Design review of a minibinder against a Burkholderiaceae HAT dimerisation domain protein

The target was a HAT C-terminal dimerisation domain-containing protein from Burkholderiaceae, possibly just one domain of it. The site was a largely helical surface with aromatic and acidic side chains, and the binder was a helical miniprotein of 66 residues.

Target sequence: MSPEEEFANSFYYFVKALKILAADADSQCDLMGNYNVAWELKDDVSAGLCMLTLPSGELTKQQQDGIVGIVTALDEIPDSVLEGGTTAAVNKRAMHHPCWIPLRTRAAELLTLLSSATSRNEAFFSSMAHSYQTKLNKENLPPDRR

Starting binder: SPEEVIEEFKKKFEEIKDSGDADSLQELREFIRNKLPPELYKKFRESDLGIKFRSIYNRVRDAKRQ

Predicted complex (target, then binder):
């Protein structure tokens, strides 16, 4: 996988995590399932720091700072919220904790800040899908026949 | 010890990394989270092993949600 593909894949999943972080508590529970929703969501978003270590010049300094900022803000989540169990009732209670309210706002703002990068990333994947389909069309040989 | 936890994680991950089984990968994620102190878990997440695990877990989890 090329460095460009590694970044694009990581960025894709980071944006998905941000969209969940920006959602309301019931949606967060539905989208993350019945495991420890609070911890997994924090961990998924925190992976954005690992993404910034990949060689890519496509994020502006402001965008990079926004990613660092939201990951830092996740430290405001109380340990009691992160120590929840795996039942639907426990997850629902954890995600209704008021600590998530400012994080949802920050996530929505960051998604807006990242909109140009998100569009560029989508175009990159569309270009790859087209190239792959073109290769399949040129190599349209039947599978092994008996 | 932390070294033993990492080695057990590696062994389990090699057994299941190509399985496509989202539940087994999630159990492994819970295993490493619960067995490492928080500061060492942060270092694990930034390591090559942690990055590789997350890449596979994300792909398998996304496929299951479809």
């Amino acid at each position: 996988m090329s460095p460009e593909e590694e970044f694009a894949n990581s960025f894709y999943y980071f944006v998905k995590a941000l969209k969940i972080l920006a959602a309301d508590a019931d949606s967060q529970c539905d989208l993350m399932g019945n495991y420890n929703v609070a911890w997994e969501l924090k961990d998924d978003v925190s992976a954005g720091l690992c993404m910034l270590t990949l060689p890519s010049g496509e994020l502006t300094k402001q965008q990079q700072d926004g990613i660092v900022g939201i990951v830092t803000a996740l430290d405001e989540i109380p340990d009691s919220v992160l120590e929840g169990g795996t039942t639907a009732a426990v997850n629902k209670r954890a995600m209704h904790h008021p600590c998530w309210i400012p994080l949802r706002t920050r996530a929505a703002e960051l998604l807006t800040l990242l909109s140009s990068a998100t569009s560029r990333n989508e175009a990159f994947f569309s270009s790859m899908a087209h190239s792959y389909q073109t290769k399949l069309n040129k190599e349209n040989l039947p599978p092994d026949r008996r | 010890s932390p070294e033993e936890v990492i080695e057990e994680f590696k062994k389990k991950f090699e057994e299941i990394k190509d399985s496509g089984d989202a539940d087994s990968l999630q159990e492994l994620r819970e295993f490493i989270r619960n067995k490492l102190p928080p500061e060492l878990y942060k270092k694990f997440r930034e390591s090559d092993l942690g990055i590789k695990f997350r890449s596979i877990y994300n792909r398998v989890r996304d496929a299951k949600r479809q």

In the starting model, binder helices 2, 3 and 4 met the target's W39 and its acidic patch of E40, D43 and D44, while helix 4 continued toward the target's Y13 and K16. All structures were computed, and every effect on binding reflects a prediction model's assessment of the interface, not a measurement. Each round edited the binder's best version so far, called the parent.

Round 1 made Y41H in helix 3, where the tyrosine had rested against the target's W39 and D43 and hydrogen-bonded to D43. Against the parent, the edit was predicted to leave a far better binder, and it was kept. Histidine touched only W39, and binder R45 gained contact with the target's S46. The smaller ring may have let helix 3 settle more comfortably.

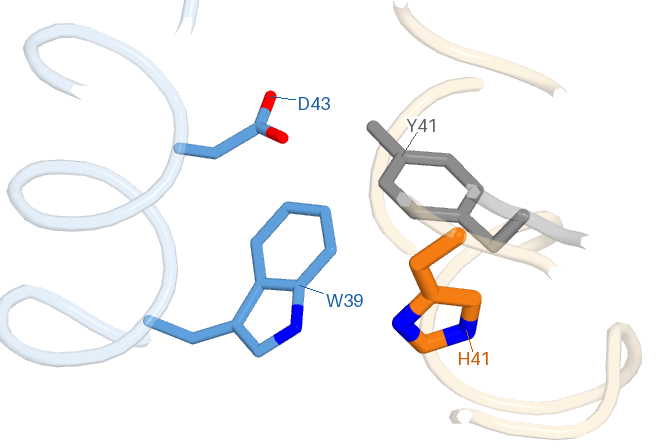
Y41H is shown with target W39 and D43, with the old side chain gray, the new one orange and the target's residues blue. Each close-up shows one of several predicted models, with close polar atoms joined by dashes; only those that persist from model to model count as bonds in the text.

Round 2 combined Q26R, H41Y and N58Q. Q26 in helix 2 had touched the target's Y35 and hydrogen-bonded to E40, H41 had met W39, and N58 in helix 4 had lain against Y13. After these edits, predicted affinity was much lower. R26 formed a salt bridge with E40 and Q58 still met Y13, but the binder shifted and Y41 had no lasting contact. No single edit could be blamed.

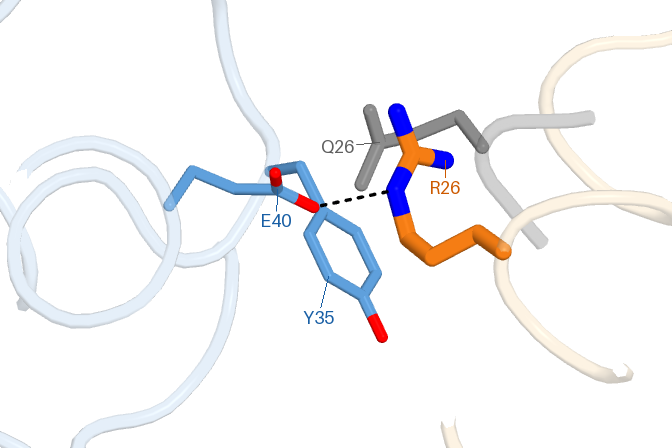
Q26R is shown with target Y35 and E40.

Round 3 tried N58Q alone, lengthening the amide beside the target's Y13. The computed call was far worse. The model could not place the binder reliably, so there were no new contacts to read, though the result suggested little tolerance for extra length here.

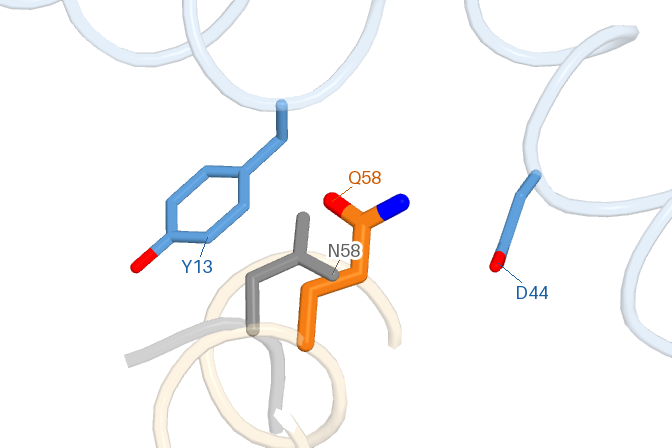
N58Q is shown with target Y13 and D44.

Round 4 made S55L in helix 4, where serine had had no consistent contact with the target. The edit made for a better predicted binder and was carried forward. Leucine only grazed the target's M1 and N9, but binder H41 gained a hydrogen bond to W39 and binder R45 reached A47. The benefit may have been indirect, since leucine favors a helix more than serine does.

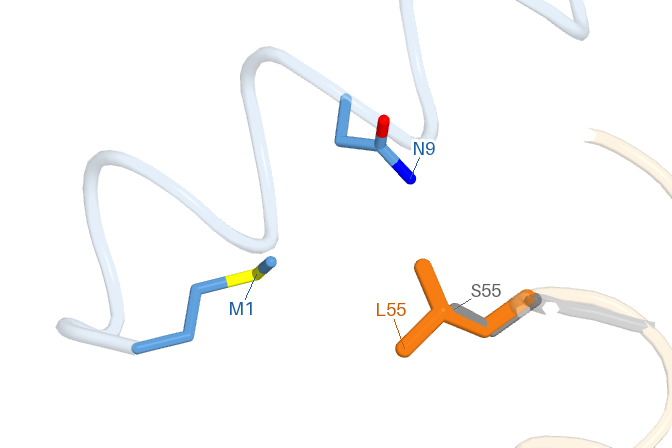
S55L is shown with target M1 and N9.

Round 5 made R45S in helix 3, replacing an arginine that had formed a salt bridge with the target's D43 and lain along S46 and A47. One would expect this variant to bind much more weakly than the parent. Serine just brushed the target's C50, and binder H41 lost its hold on W39. Both the charge and the reach of arginine probably mattered.

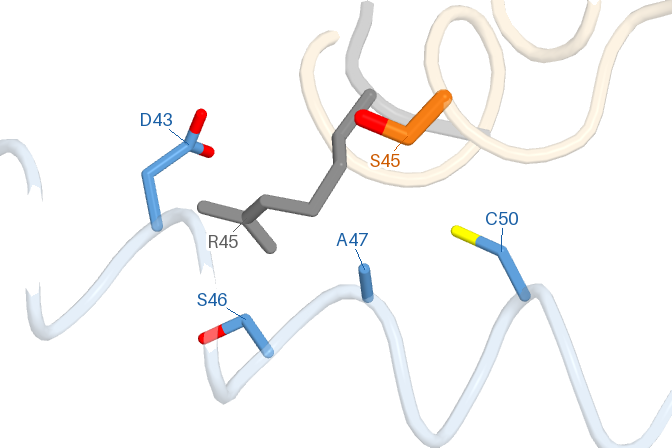
R45S is shown with target D43, S46, A47 and C50.

Round 6 made R59K in helix 4, where arginine had skimmed the target's M1 and Y13. The modelled complex bound about as tightly as the parent's, and the parent stayed. Lysine still skimmed Y13, so a swap that preserved charge at the rim apparently changed little.

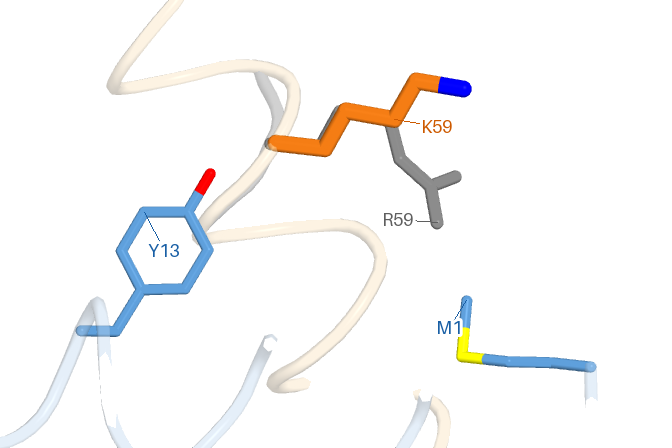
R59K is shown with target M1 and Y13.

Round 7 made E27Q in helix 2, at a position with no persistent target contact. The edit was predicted to leave a far poorer binder. Glutamine made no lasting contact either, and the contacts did not explain the loss.

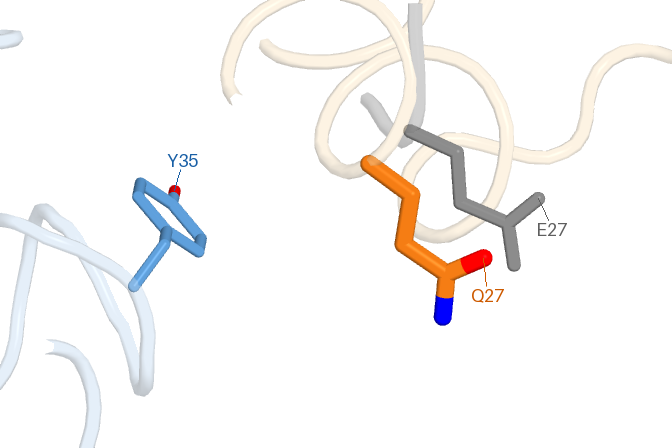
E27Q is shown with target Y35.

Round 8 combined E30Y, R33Q and R45K. In helix 2, E30 had touched the target's Y35 near the like-charged E40, and R33 had rested on N36 and W39, while R45 had paired with D43. Afterward, computed affinity was much lower. No dependable placement emerged, so lysine at 45 could not be judged separately.

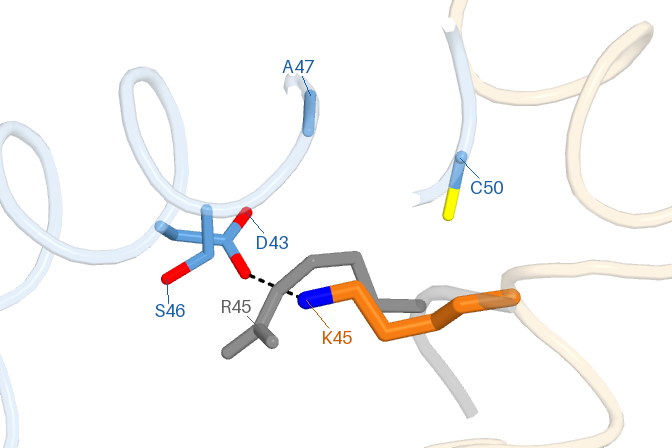
R45K is shown with target D43, S46, A47 and C50.

Round 9 made R33M alone, changing the side chain that lay across the target's N36 and W39. The prediction came out far worse. Methionine kept both contacts, although binder R45 lost touch with A47. Covering W39 was seemingly not enough, and arginine's positive charge may have suited this acidic face.

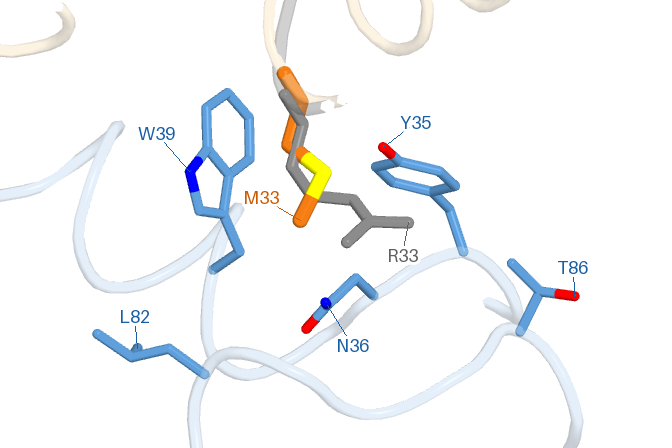
R33M is shown with target Y35, N36, W39, L82 and T86.

Round 10 made D62E in helix 4, where aspartate had touched the target's Y13 and formed a salt bridge with K16. This made for a much worse binder in the model. Glutamate kept the bridge and added hydrogen bonds to Y12 and Y13, but binder R54 lost its bridge to D44 and binder H41 its hydrogen bond to W39. The local gains may have come at the expense of the central contacts.

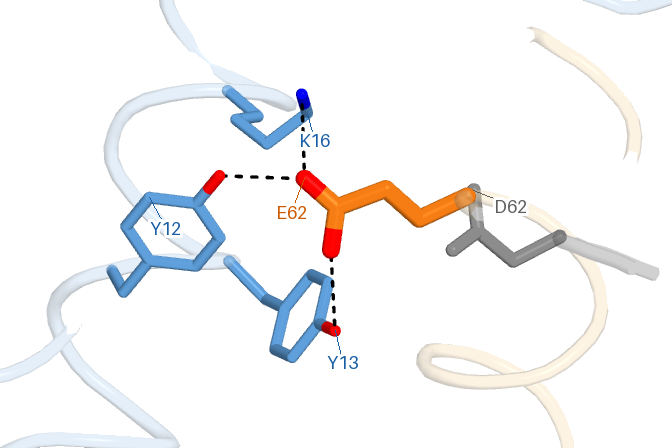
D62E is shown with target Y12, Y13 and K16.

Round 11 made R29M in helix 2, replacing an arginine that had lain against the target's W39 and formed salt bridges with E40, D43 and D44. One would expect binding far weaker than the parent's. Methionine retained only W39. Binder Y57 and R61 picked up E40, but apparently could not replace a positive charge in the middle of the acidic patch.

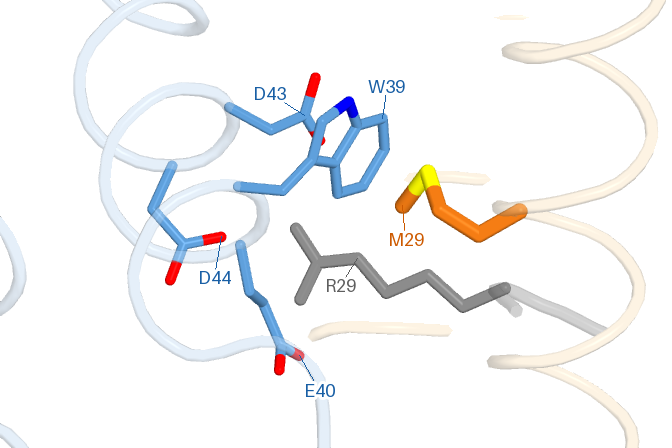
R29M is shown with target W39, E40, D43 and D44.

Round 12 combined P38K, D62E and R65N. P38 in helix 3 had made no regular contact, D62 had met the target's Y13 and K16, and R65 in helix 4 had hydrogen-bonded to the backbone of L31. The complex was predicted to bind more tightly, and all three edits entered the parent. K38 formed a salt bridge with the target's D79, E62 bridged to K16 and hydrogen-bonded to Y12, and N65 had no stable contact. Since D62E alone had fared badly, the gain presumably depended on one or both of its companions.

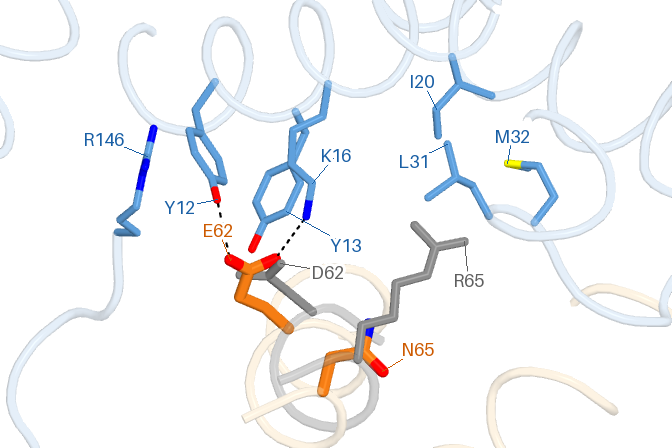
D62E and R65N are shown with target Y12, Y13, K16, I20, L31, M32 and R146.

Round 13 combined R29I, E46P and I51T. R29 had engaged the acidic patch, E46 in helix 3 had lain against the target's C50, and I51 in helix 4 had brushed C50. The set was predicted to leave a far poorer binder. The model found no trustworthy arrangement. Losing R29's charge and putting proline in a helix were both plausible causes.

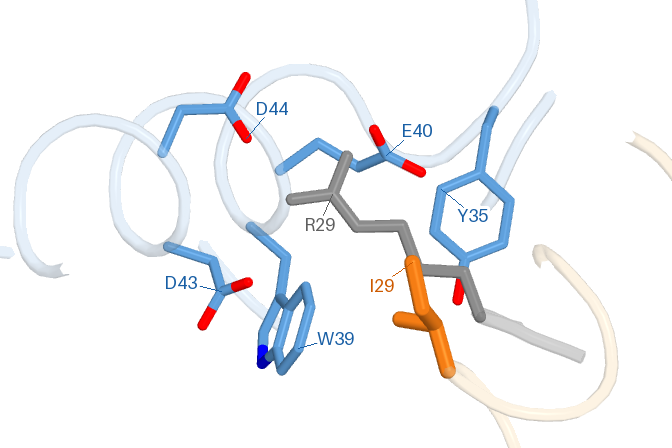
R29I is shown with target Y35, W39, E40, D43 and D44.

Round 14 made N58Y, where asparagine had sat against the target's Y13 with a hydrogen bond involving the backbone. After the edit, modelled affinity was lower. Tyrosine touched Y13 and hydrogen-bonded to D44, but binder R54 lost its salt bridge with D43. As with glutamine, a larger residue may have fitted this spot less well.

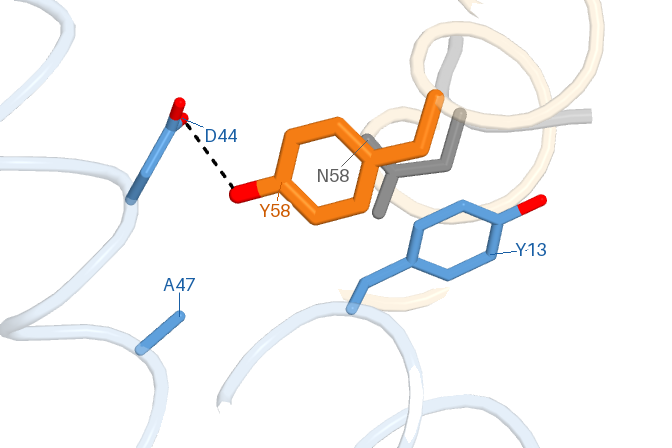
N58Y is shown with target Y13, D44 and A47.

Round 15 combined E30D, R61M and E62L. E30 had sat near the target's E40, R61 in helix 4 had lacked a steady partner, and E62 had held Y12 and K16. The computed verdict was worse. The binder shifted, with D30 still near E40, M61 against Y13, and L62 against N9, Y12 and F125. The added hydrophobic contact may not have repaid the lost K16 salt bridge, though no edit was isolated.

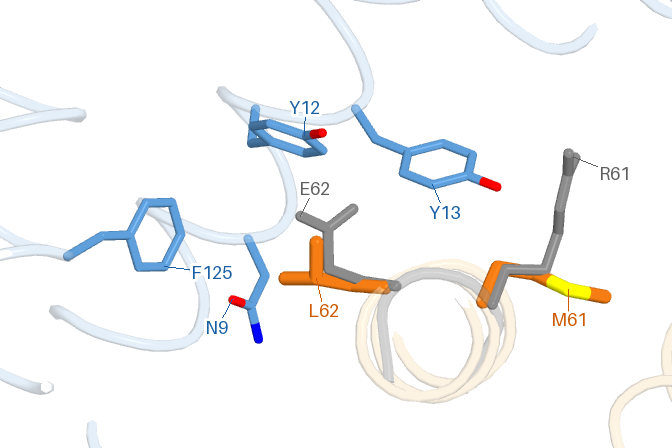
E62L and R61M are shown with target N9, Y12, Y13 and F125, with the old binder laid onto the new pose.

Round 16 combined E30G, R33A and R59W. E30 had neighbored the target's E40, R33 had covered N36 and W39, and R59 had grazed Y13. Together they made for a much worse predicted binder. G30 formed a backbone hydrogen bond with Y35, A33 still met W39, and W59 reached the target's A129, Y132 and L136. The binder moved and its R54 lost the bridges to D43 and D44, which probably outweighed the new contacts.

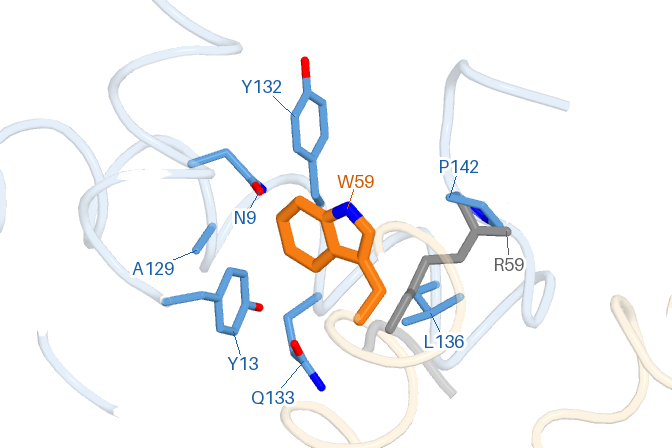
R59W is shown with target N9, Y13, A129, Y132, Q133, L136 and P142.

Round 17 combined R33P, R54L and N58L. R33 had rested on the target's N36 and W39, R54 in helix 4 had touched A47 and bridged to D43 and D44, and N58 had met Y13. One would expect this variant to bind more weakly than the parent. P33 touched Y35 and W39 and L58 stayed against Y13, but L54 hardly reached its neighbors and binder H41 lost W39. The missing salt bridges were a likely cost, though the effects could not be separated.

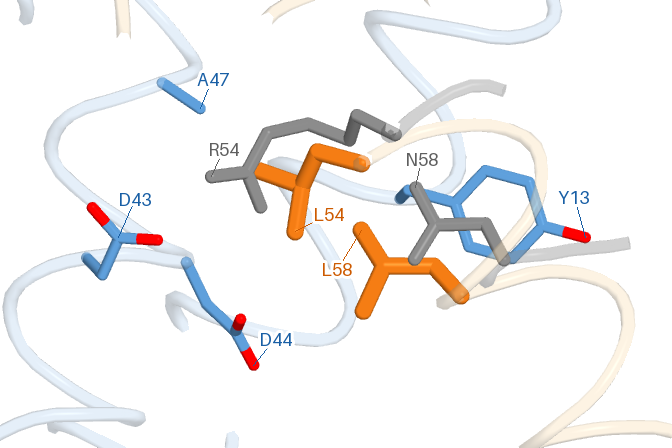
R54L and N58L are shown with target Y13, D43, D44 and A47.

The best design overall came from round 12 and carried P38K, Y41H, S55L, D62E and R65N. It was predicted to bind far better than the start, with a confidently modelled interface.

Final binder: SPEEVIEEFKKKFEEIKDSGDADSLQELREFIRNKLPKELHKKFRESDLGIKFRLIYNRVREAKNQ

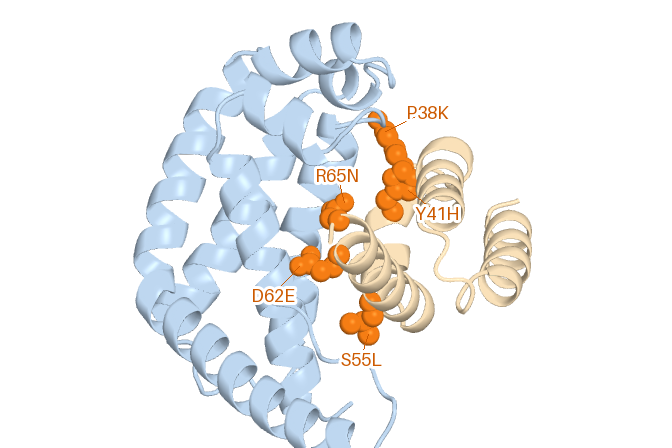
The whole final complex is shown with the target pale blue, the binder pale orange and side chains that differ from the start as orange spheres.

The predictions favored long, positively charged side chains against the target's E40, D43 and D44. The evidence was clearest for binder R29 and R45, while R54 was replaced only alongside other edits. Around the target's W39, they favored histidine over tyrosine at binder position 41 and arginine over methionine at 33. Binder Q26 supplied a hydrogen bond to E40. Along helix 4, they favored leucine at 55, a compact asparagine at 58 against the target's Y13, and an acid at 62 facing K16. Glutamate there helped only as part of a set with N65 and K38, the latter reaching the target's D79.

The predictions argued against removing the central arginines, enlarging position 58, or changing binder E27 to glutamine, despite its lack of contacts. New contacts at the rim generally did not pay when the binder loosened its grip on the target's W39 and acidic patch.